# Varying a minibinder against holo-[acyl-carrier-protein] synthase

The target, holo-[acyl-carrier-protein] synthase from Anaerofustis: MVDKKALSNGVDIVKVKRIKKILMGTHKDLFLRKIFNKEEIFYFEHNNYNPKSVSGYFAAKEAIMKTLGKGMDKLSFKDITILKTRDNKPYVKLSGKAEDYMESLGLTDFKISISHEDEYAVAFVIAV

The starting design, a minibinder of 75 residues in three helices: MTIYEQLKNSVRELLARETDPRLRRILEGAIAFIDAEQAAFRERKGGGDPEEQPSDEELDALIARIEAEGRKLMQ

In silico complex, binder last:
């Protein structure tokens, strides 16, 4: 087998206004529990559910699904957890089927970038 | 296909469906930035294998620079 390192990527953009509408509406709790794990929700609680921050995390999860070549019909958003280092640098932890796909693709790590402003959040992912 | 080309293609797919001029400028800026990163990478490698991928450490640096550029582009 060639020792060539596997590489994949994903990029996604989310309108902050779309997420803000959900967070202000009656489906907030359903959305949060369907998409995010307790660690992520704990983080959002401490930033008062800042729509830009929530949008960034959502964009990151969508971008990670793209790196795995799978859509929501094959993966749960909850199989992907976005965490922060002490230096506030985002990193990724996979579980369940997402972890299985990562291993089957020969990928071992996810390098992510999350940027946001008033209107948009964007996530770049390089999977190695 | 190098990671730089893969990333540019991914951004182009987003750009193709966006009509908001501000978002289009952000995405075009990202493409230009990644293109410049690829050119710098090729120069540092001295024209070796054009399909050479960055090392893990170079990818860490690339994603950090993409994050910094994203903040600049989105201000």
């Amino acid at each position: 087998m060639v020792d060539k390192k596997a590489l994949s990527n994903g990029v996604d953009i989310v309108k902050v206004k779309r997420i803000k509408k959900i967070l202000m509406g009656t489906h907030k709790d359903l959305f949060l529990r369907k998409i995010f794990n307790k660690e992520e929700i704990f983080y959002f609680e401490h930033n008062n559910y800042n729509p830009k921050s929530v949008s960034g995390y959502f964009a990151a999860k969508e971008a990670i699904m793209k790196t795995l070549g799978k859509g929501m019909d094959k993966l749960s958003f909850k199989d992907i957890t976005i965490l922060k280092t002490r230096d506030n640098k985002p990193y990724v932890k996979l579980s369940g089927k997402a972890e299985d796909y990562m291993e089957s693709l020969g990928l071992t790590d996810f390098k992510i970038s999350i940027s946001h402003e008033d209107e948009y959040a964007v996530a770049f992912v390089i999977a190695v | 296909m190098t990671i730089y080309e893969q990333l540019k293609n991914s951004v182009r797919e987003l750009l193709a469906r966006e009509t908001d001029p501000r978002l289009r400028r952000i995405l075009e800026g990202a493409i230009a930035f990644i293109d410049a990163e690829q050119a710098a990478f090729r120069e540092r490698k001295g024209g070796g294998d054009p399909e050479e991928q960055p090392s893990d450490e170079e990818l860490d640096a690339l994603i950090a620079r993409i994050e910094a550029e994203g903040r600049k582009l989105m201000q």

The site lay mostly on the target's β-strands, where V11, I13, V122, F124 and I126 formed a hydrophobic surface. Around it stood polar and charged target residues, including N9, K111, S113, E117 and E119.

All structures and effects described here are computed predictions that remain unverified by experiment. Each step was built on and compared with the reference, meaning the best design so far, initially the starting design. Changes always refer to binder residues.

## Helices 1 and 3 along the strands

Under M74→R, interaction with the target was predicted to be disfavoured. The methionine in helix 3 had rested against target S115, H116, E117, Y120 and V122. Arginine stayed against H116 and E117 and hydrogen-bonded to the H116 backbone, but gave up the rest. Binder D56 also lost its salt bridge to target K111, and binder I63 left target F124. The new bond apparently could not repay those losses.

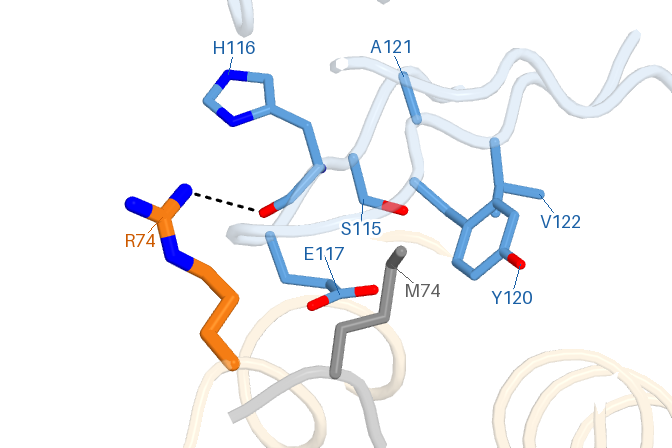
M74→R beside target S115, H116, E117, Y120 and V122, with the old side chain in gray, the new in orange and target residues in blue. Here and below, any dashes link polar atoms that lie close in one sampled model; the text follows the consensus of the predictions, so the two can differ.

S10→D/I63→M/M74→L yielded a much looser binder in the model. In helix 1, the aspartate traded serine's contacts with target N9 and V11 for a hydrogen bond to the target's G10 backbone. Binder M63 and L74 kept their predecessors' partners, yet the pose shifted and binder L14 left target I13. No single change could be blamed.

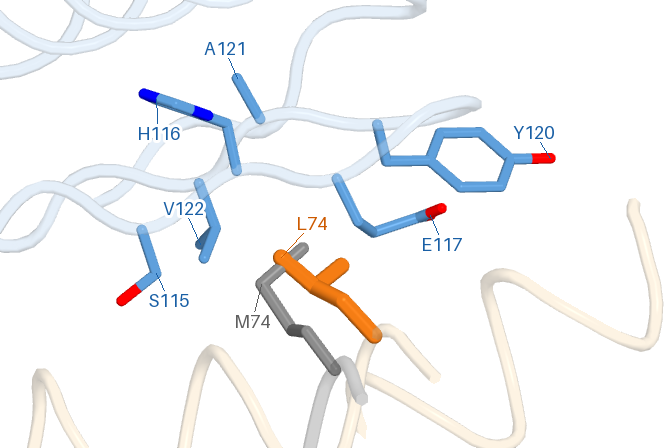
M74→L beside target S115, H116, E117, Y120 and V122.

Carrying L7→Y, the design was expected to bind far more weakly than the reference. This helix 1 leucine had fitted against target N9 and I126, and the variant could not be placed reliably. Tyrosine was probably too bulky for the space.

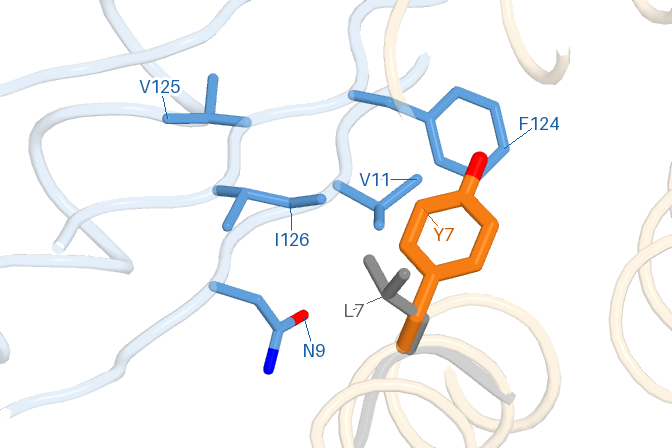
L7→Y laid onto the earlier pose, with target N9, V11, F124 and I126.

With L62→V, the computed interaction was less favourable. The leucine in helix 3 had only grazed target I126, and valine made no lasting contact. So small a loss explained little, although valine's lower preference for helices may have contributed.

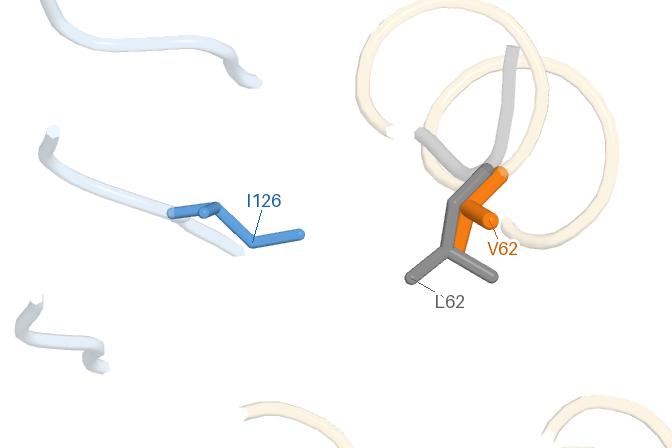
L62→V near target I126.

I3→W gave much looser predicted binding. Isoleucine had lain against target I126 at the start of helix 1, whereas the tryptophan variant found no dependable pose. The large indole ring may have crowded this end of the interface.

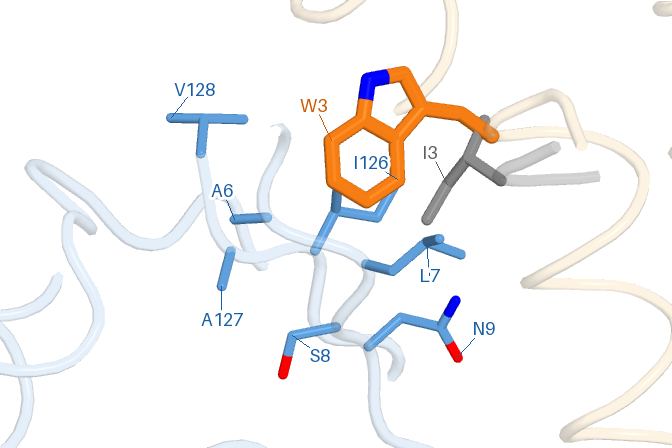
I3→W with target L7, S8, N9, I126 and V128.

With D56→M, the binder was modelled as weaker than the reference. The aspartate in helix 3 had formed salt bridges with target K5 and K111, while methionine leaned on target V128 instead. Charge pairing seemed worth more here than a hydrophobic contact.

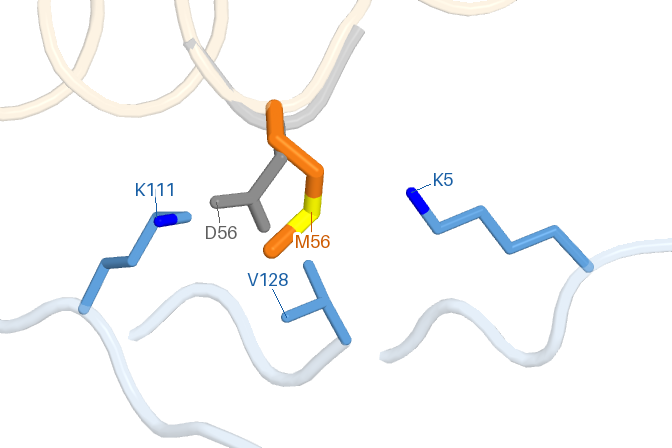
D56→M with target K5, K111 and V128.

Under S10→R, binding was predicted to be disfavoured. Like serine, arginine hydrogen-bonded to target N9 and touched target V11, and it added a bond to the N9 backbone and packing against target N9 and G10. The contacts thus did not explain the result, though ordering and desolvating a long, charged side chain can be costly.

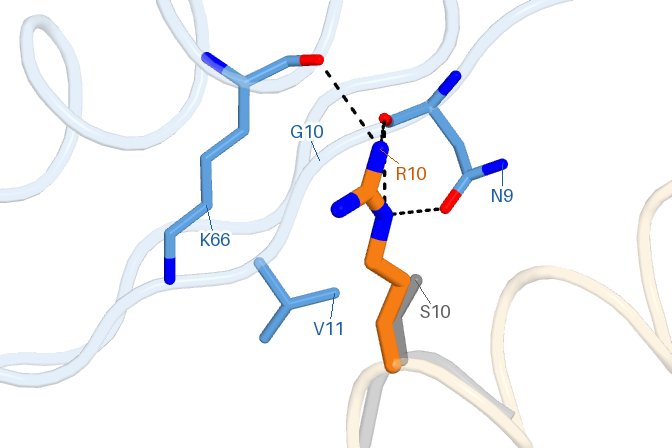
S10→R with target N9, G10, V11 and K66.

L14→K/D56→M/L59→E produced a far looser binder by computation. Binder L14 had covered target V11, D12 and I13, binder L59 had met target K111 and I126, and D56 had paired with target lysines. No reliable pose remained. D56→M had already been unfavourable alone, and putting charges in place of the leucines plausibly added to the cost.

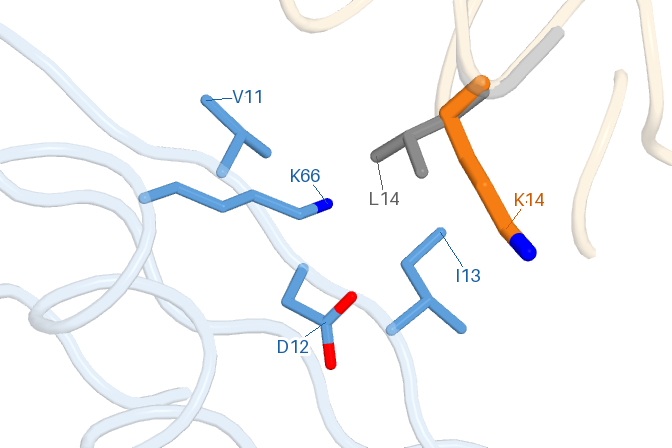
L14→K laid onto the earlier pose, with target V11, D12, I13 and K66.

## Helix 2 and the middle of the site

Carrying V11→R/L27→S/I34→N, the design was predicted to be much weaker than the reference. Binder V11 had sat against target V11 and F124, while in helix 2, L27 had touched target I13 and I34 had brushed target F124. The model could not settle on a pose. Making these hydrophobic positions polar may have disturbed both the interface and the binder's fold.

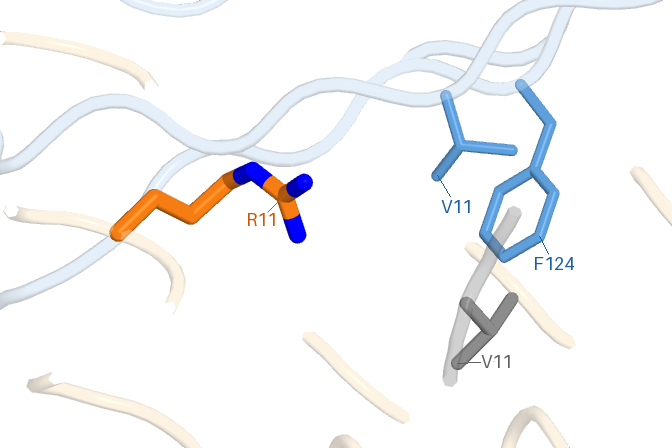
Binder V11→R laid onto the earlier pose, with target V11 and F124.

Under R17→V/L27→K/E67→D, the modelled interaction was favoured, and this variant became the reference. In helix 3, E67 had only skimmed target S113, I114 and S115, whereas the shorter aspartate lay against S113 and hydrogen-bonded to it. Binder K27 still touched target I13, presumably through its aliphatic stem. Loop residue R17 had been near the like-charged target K66, and valine made no stable contact.

Elsewhere, binder L62 settled against target I126, binder L23 left target I13, and binder D20 was no longer close to target E119. The new hydrogen bond was a plausible contributor, but this step could not divide the credit among the changes.

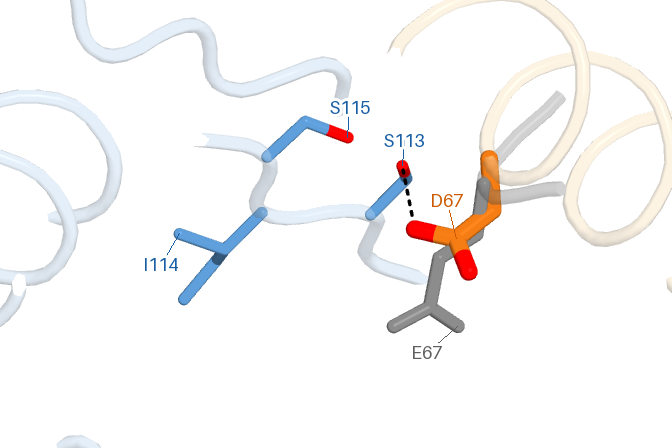
E67→D with target S113, I114 and S115.

I63→Y, applied to this new reference, yielded much looser predicted binding. Isoleucine had occupied the heart of the site, against target K111, I112, S113, F124 and I126. With tyrosine the placement became uncertain, suggesting too little room for a rigid ring.

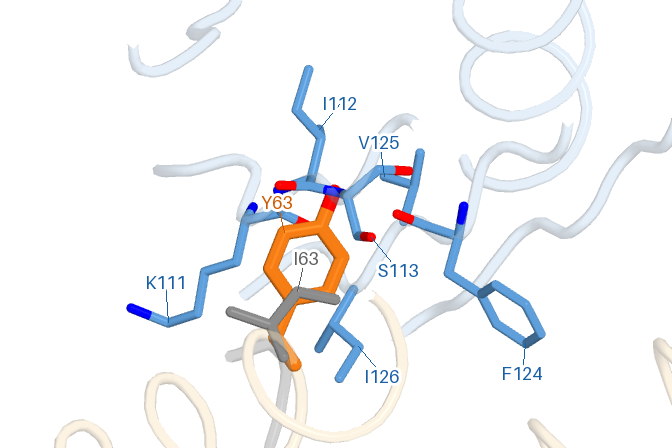
I63→Y laid onto the earlier pose, with target K111, I112, S113, F124 and I126.

With S10→P, the binder was expected to be far weaker. It adopted a different pose, in which position 10 left target N9 and V11 for target S113, S115, V122 and F124. Proline lacks serine's hydroxyl and the backbone NH that a helix relies on, so it probably both removed an anchor and distorted helix 1.

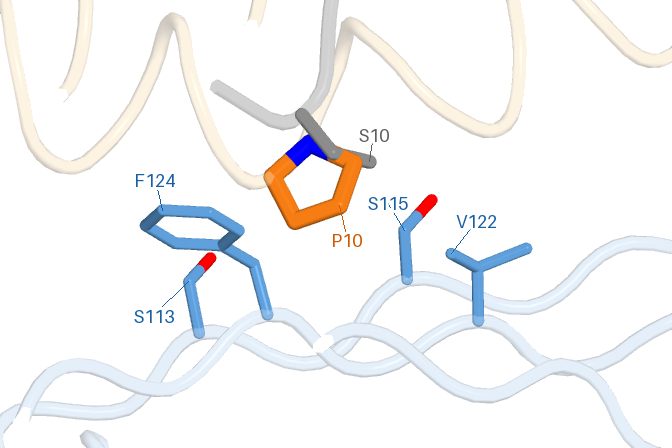
S10→P with target S113, S115, V122 and F124, the old binder laid onto the new pose.

Under Q6→H/L7→S/L23→W, the computed interaction was strongly disfavoured. Binder Q6 had made a backbone hydrogen bond with target N9, binder L7 had met target N9 and I126, and binder L23 had rested on target Y120. No trustworthy pose emerged. Lost packing at position 7 and added bulk at 23 were both possible causes.

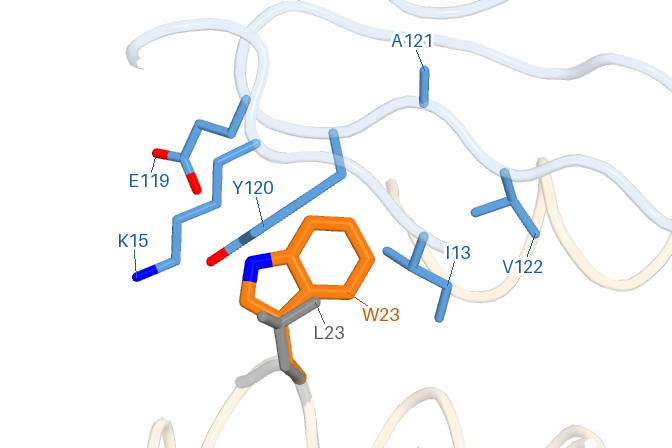
L23→W laid onto the earlier pose, with target I13, K15, E119, Y120 and V122.

G70→L yielded a tighter binder in the model and was carried forward. Glycine in helix 3 had scarcely reached target S115, whereas leucine packed against target F124, although binder L62 lost its hold on target I126. Leucine probably filled an empty space beside the aromatic ring, and may also have steadied the helix.

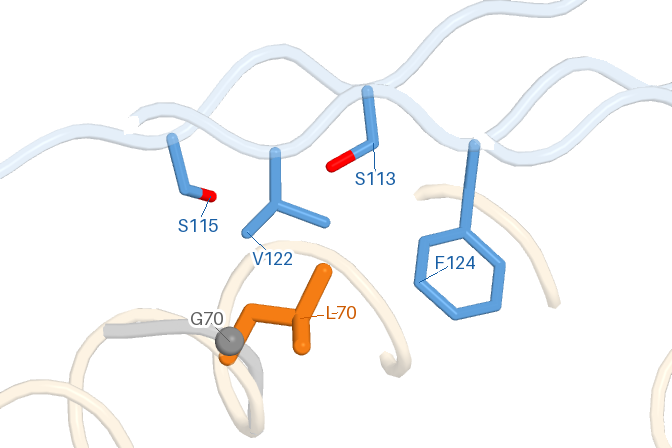
G70→L with target S113, S115, V122 and F124.

## The rim and the binder's loops

Carrying R22→E/I63→A/M74→Q, the design was predicted to bind far more weakly. The salt bridges from binder R22 to target E117 and E119 vanished, and the pose shifted. Binder A63 merely brushed target V11, I13 and K66, while Q74 lay on target L7, away from methionine's old patch. Charge repulsion and reduced hydrophobic packing probably acted together.

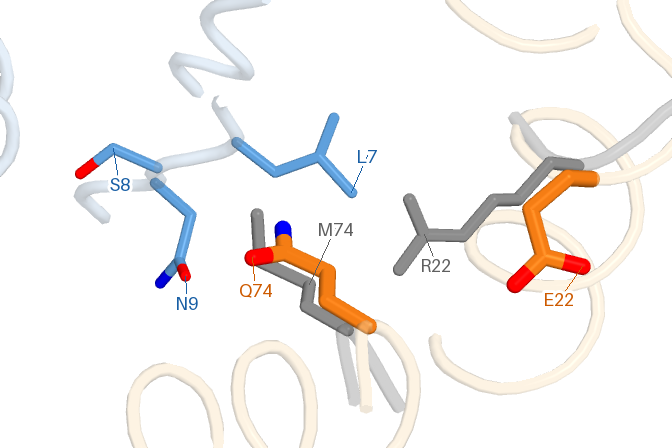
M74→Q and R22→E with target L7, S8 and N9, the old binder laid onto the new pose.

With L7→V/Q53→A/P54→L, the modelled interaction was much less favourable. Binder L7 had engaged target N9 and I126, and in the loop before helix 3, Q53 had touched target L7 while P54 had no regular partner. The variant could not be positioned with confidence. Valine's shorter reach or an altered loop could have been responsible.

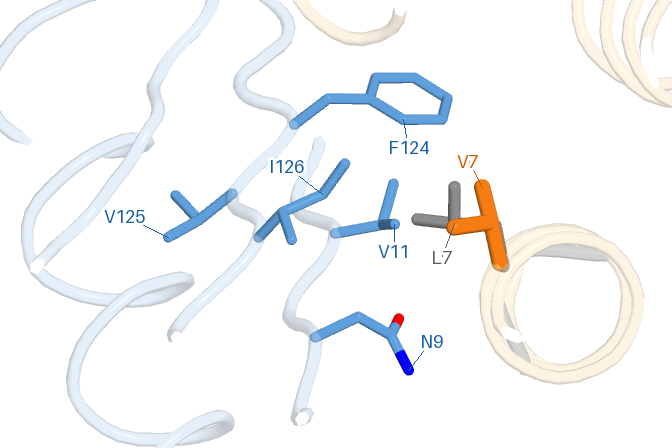
Binder L7→V laid onto the earlier pose, with target N9, V11, F124 and I126.

V17→R gave tighter predicted binding, so the starting arginine returned to the reference. Neither residue held a steady contact from this loop position. However, binder L14 gained packing against target D12 and I13, and binder I3 against target L7, while binder K27 left target I13. The benefit seemed indirect, perhaps a better seating of helix 1, and it cast doubt on R17→V having helped earlier.

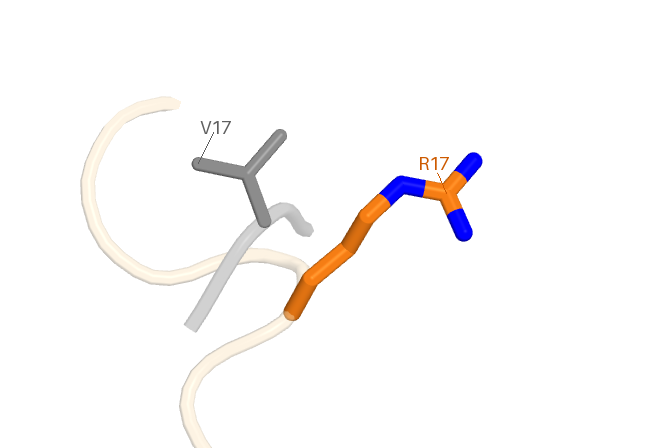
V17→R, with no target residue close enough to be drawn.

Carrying D20→E, the binder was predicted to be about as strong as the reference, which was kept. The loop aspartate had touched and hydrogen-bonded to target Y120. Glutamate lost those contacts and stayed near the like-charged target E119, suggesting that this link to Y120 contributed little overall.

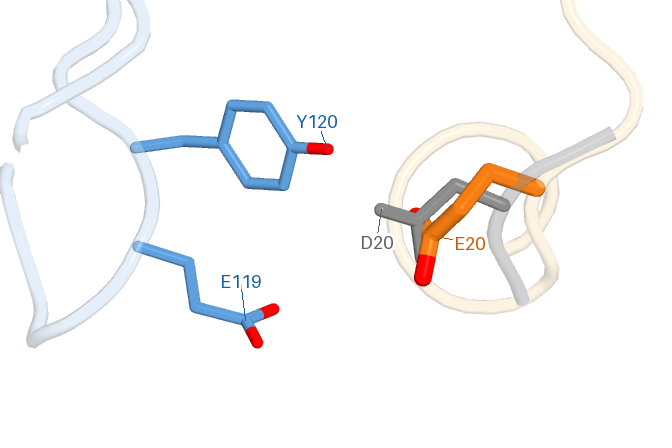
D20→E with target E119 and Y120.

## The interface as a whole

The best design differed from the start by L27→K/E67→D/G70→L. It had a confidently modelled interface and ranked far above the start in predicted binding.

Its sequence was: MTIYEQLKNSVRELLARETDPRLRRIKEGAIAFIDAEQAAFRERKGGGDPEEQPSDEELDALIARIDAELRKLMQ

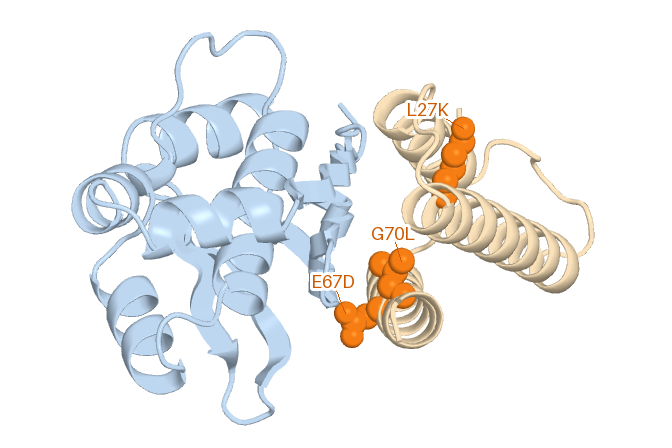
The whole final complex, with the target in pale blue, the binder in pale orange and side chains that differ from the start as orange spheres.

The predictions favoured a binder that covered the target's hydrophobic strands with closely fitting aliphatic side chains. Binder I3, L7, V11 and L14 supplied these from helix 1, and L59, I63, I66 and L70 from helix 3, with M74 reaching target Y120 and V122. Single changes supported the choices at positions 3, 7, 63, 70 and 74, while the others rested on combined changes or contacts alone.

Around that core, the preferred design had small hydrogen-bonding residues and complementary charges. Binder S10 met target N9, binder D67 met target S113, binder D56 and D60 paired with target K111, and binder R22 paired with target E117 and E119. Arginine at 17 and leucine at 62 were each favoured over valine despite little direct contact.

The predictions argued against large aromatic rings at binder positions 3, 7 and 63, proline or arginine at 10, loss of the acid at 56, and new charges in the middle of the hydrophobic face.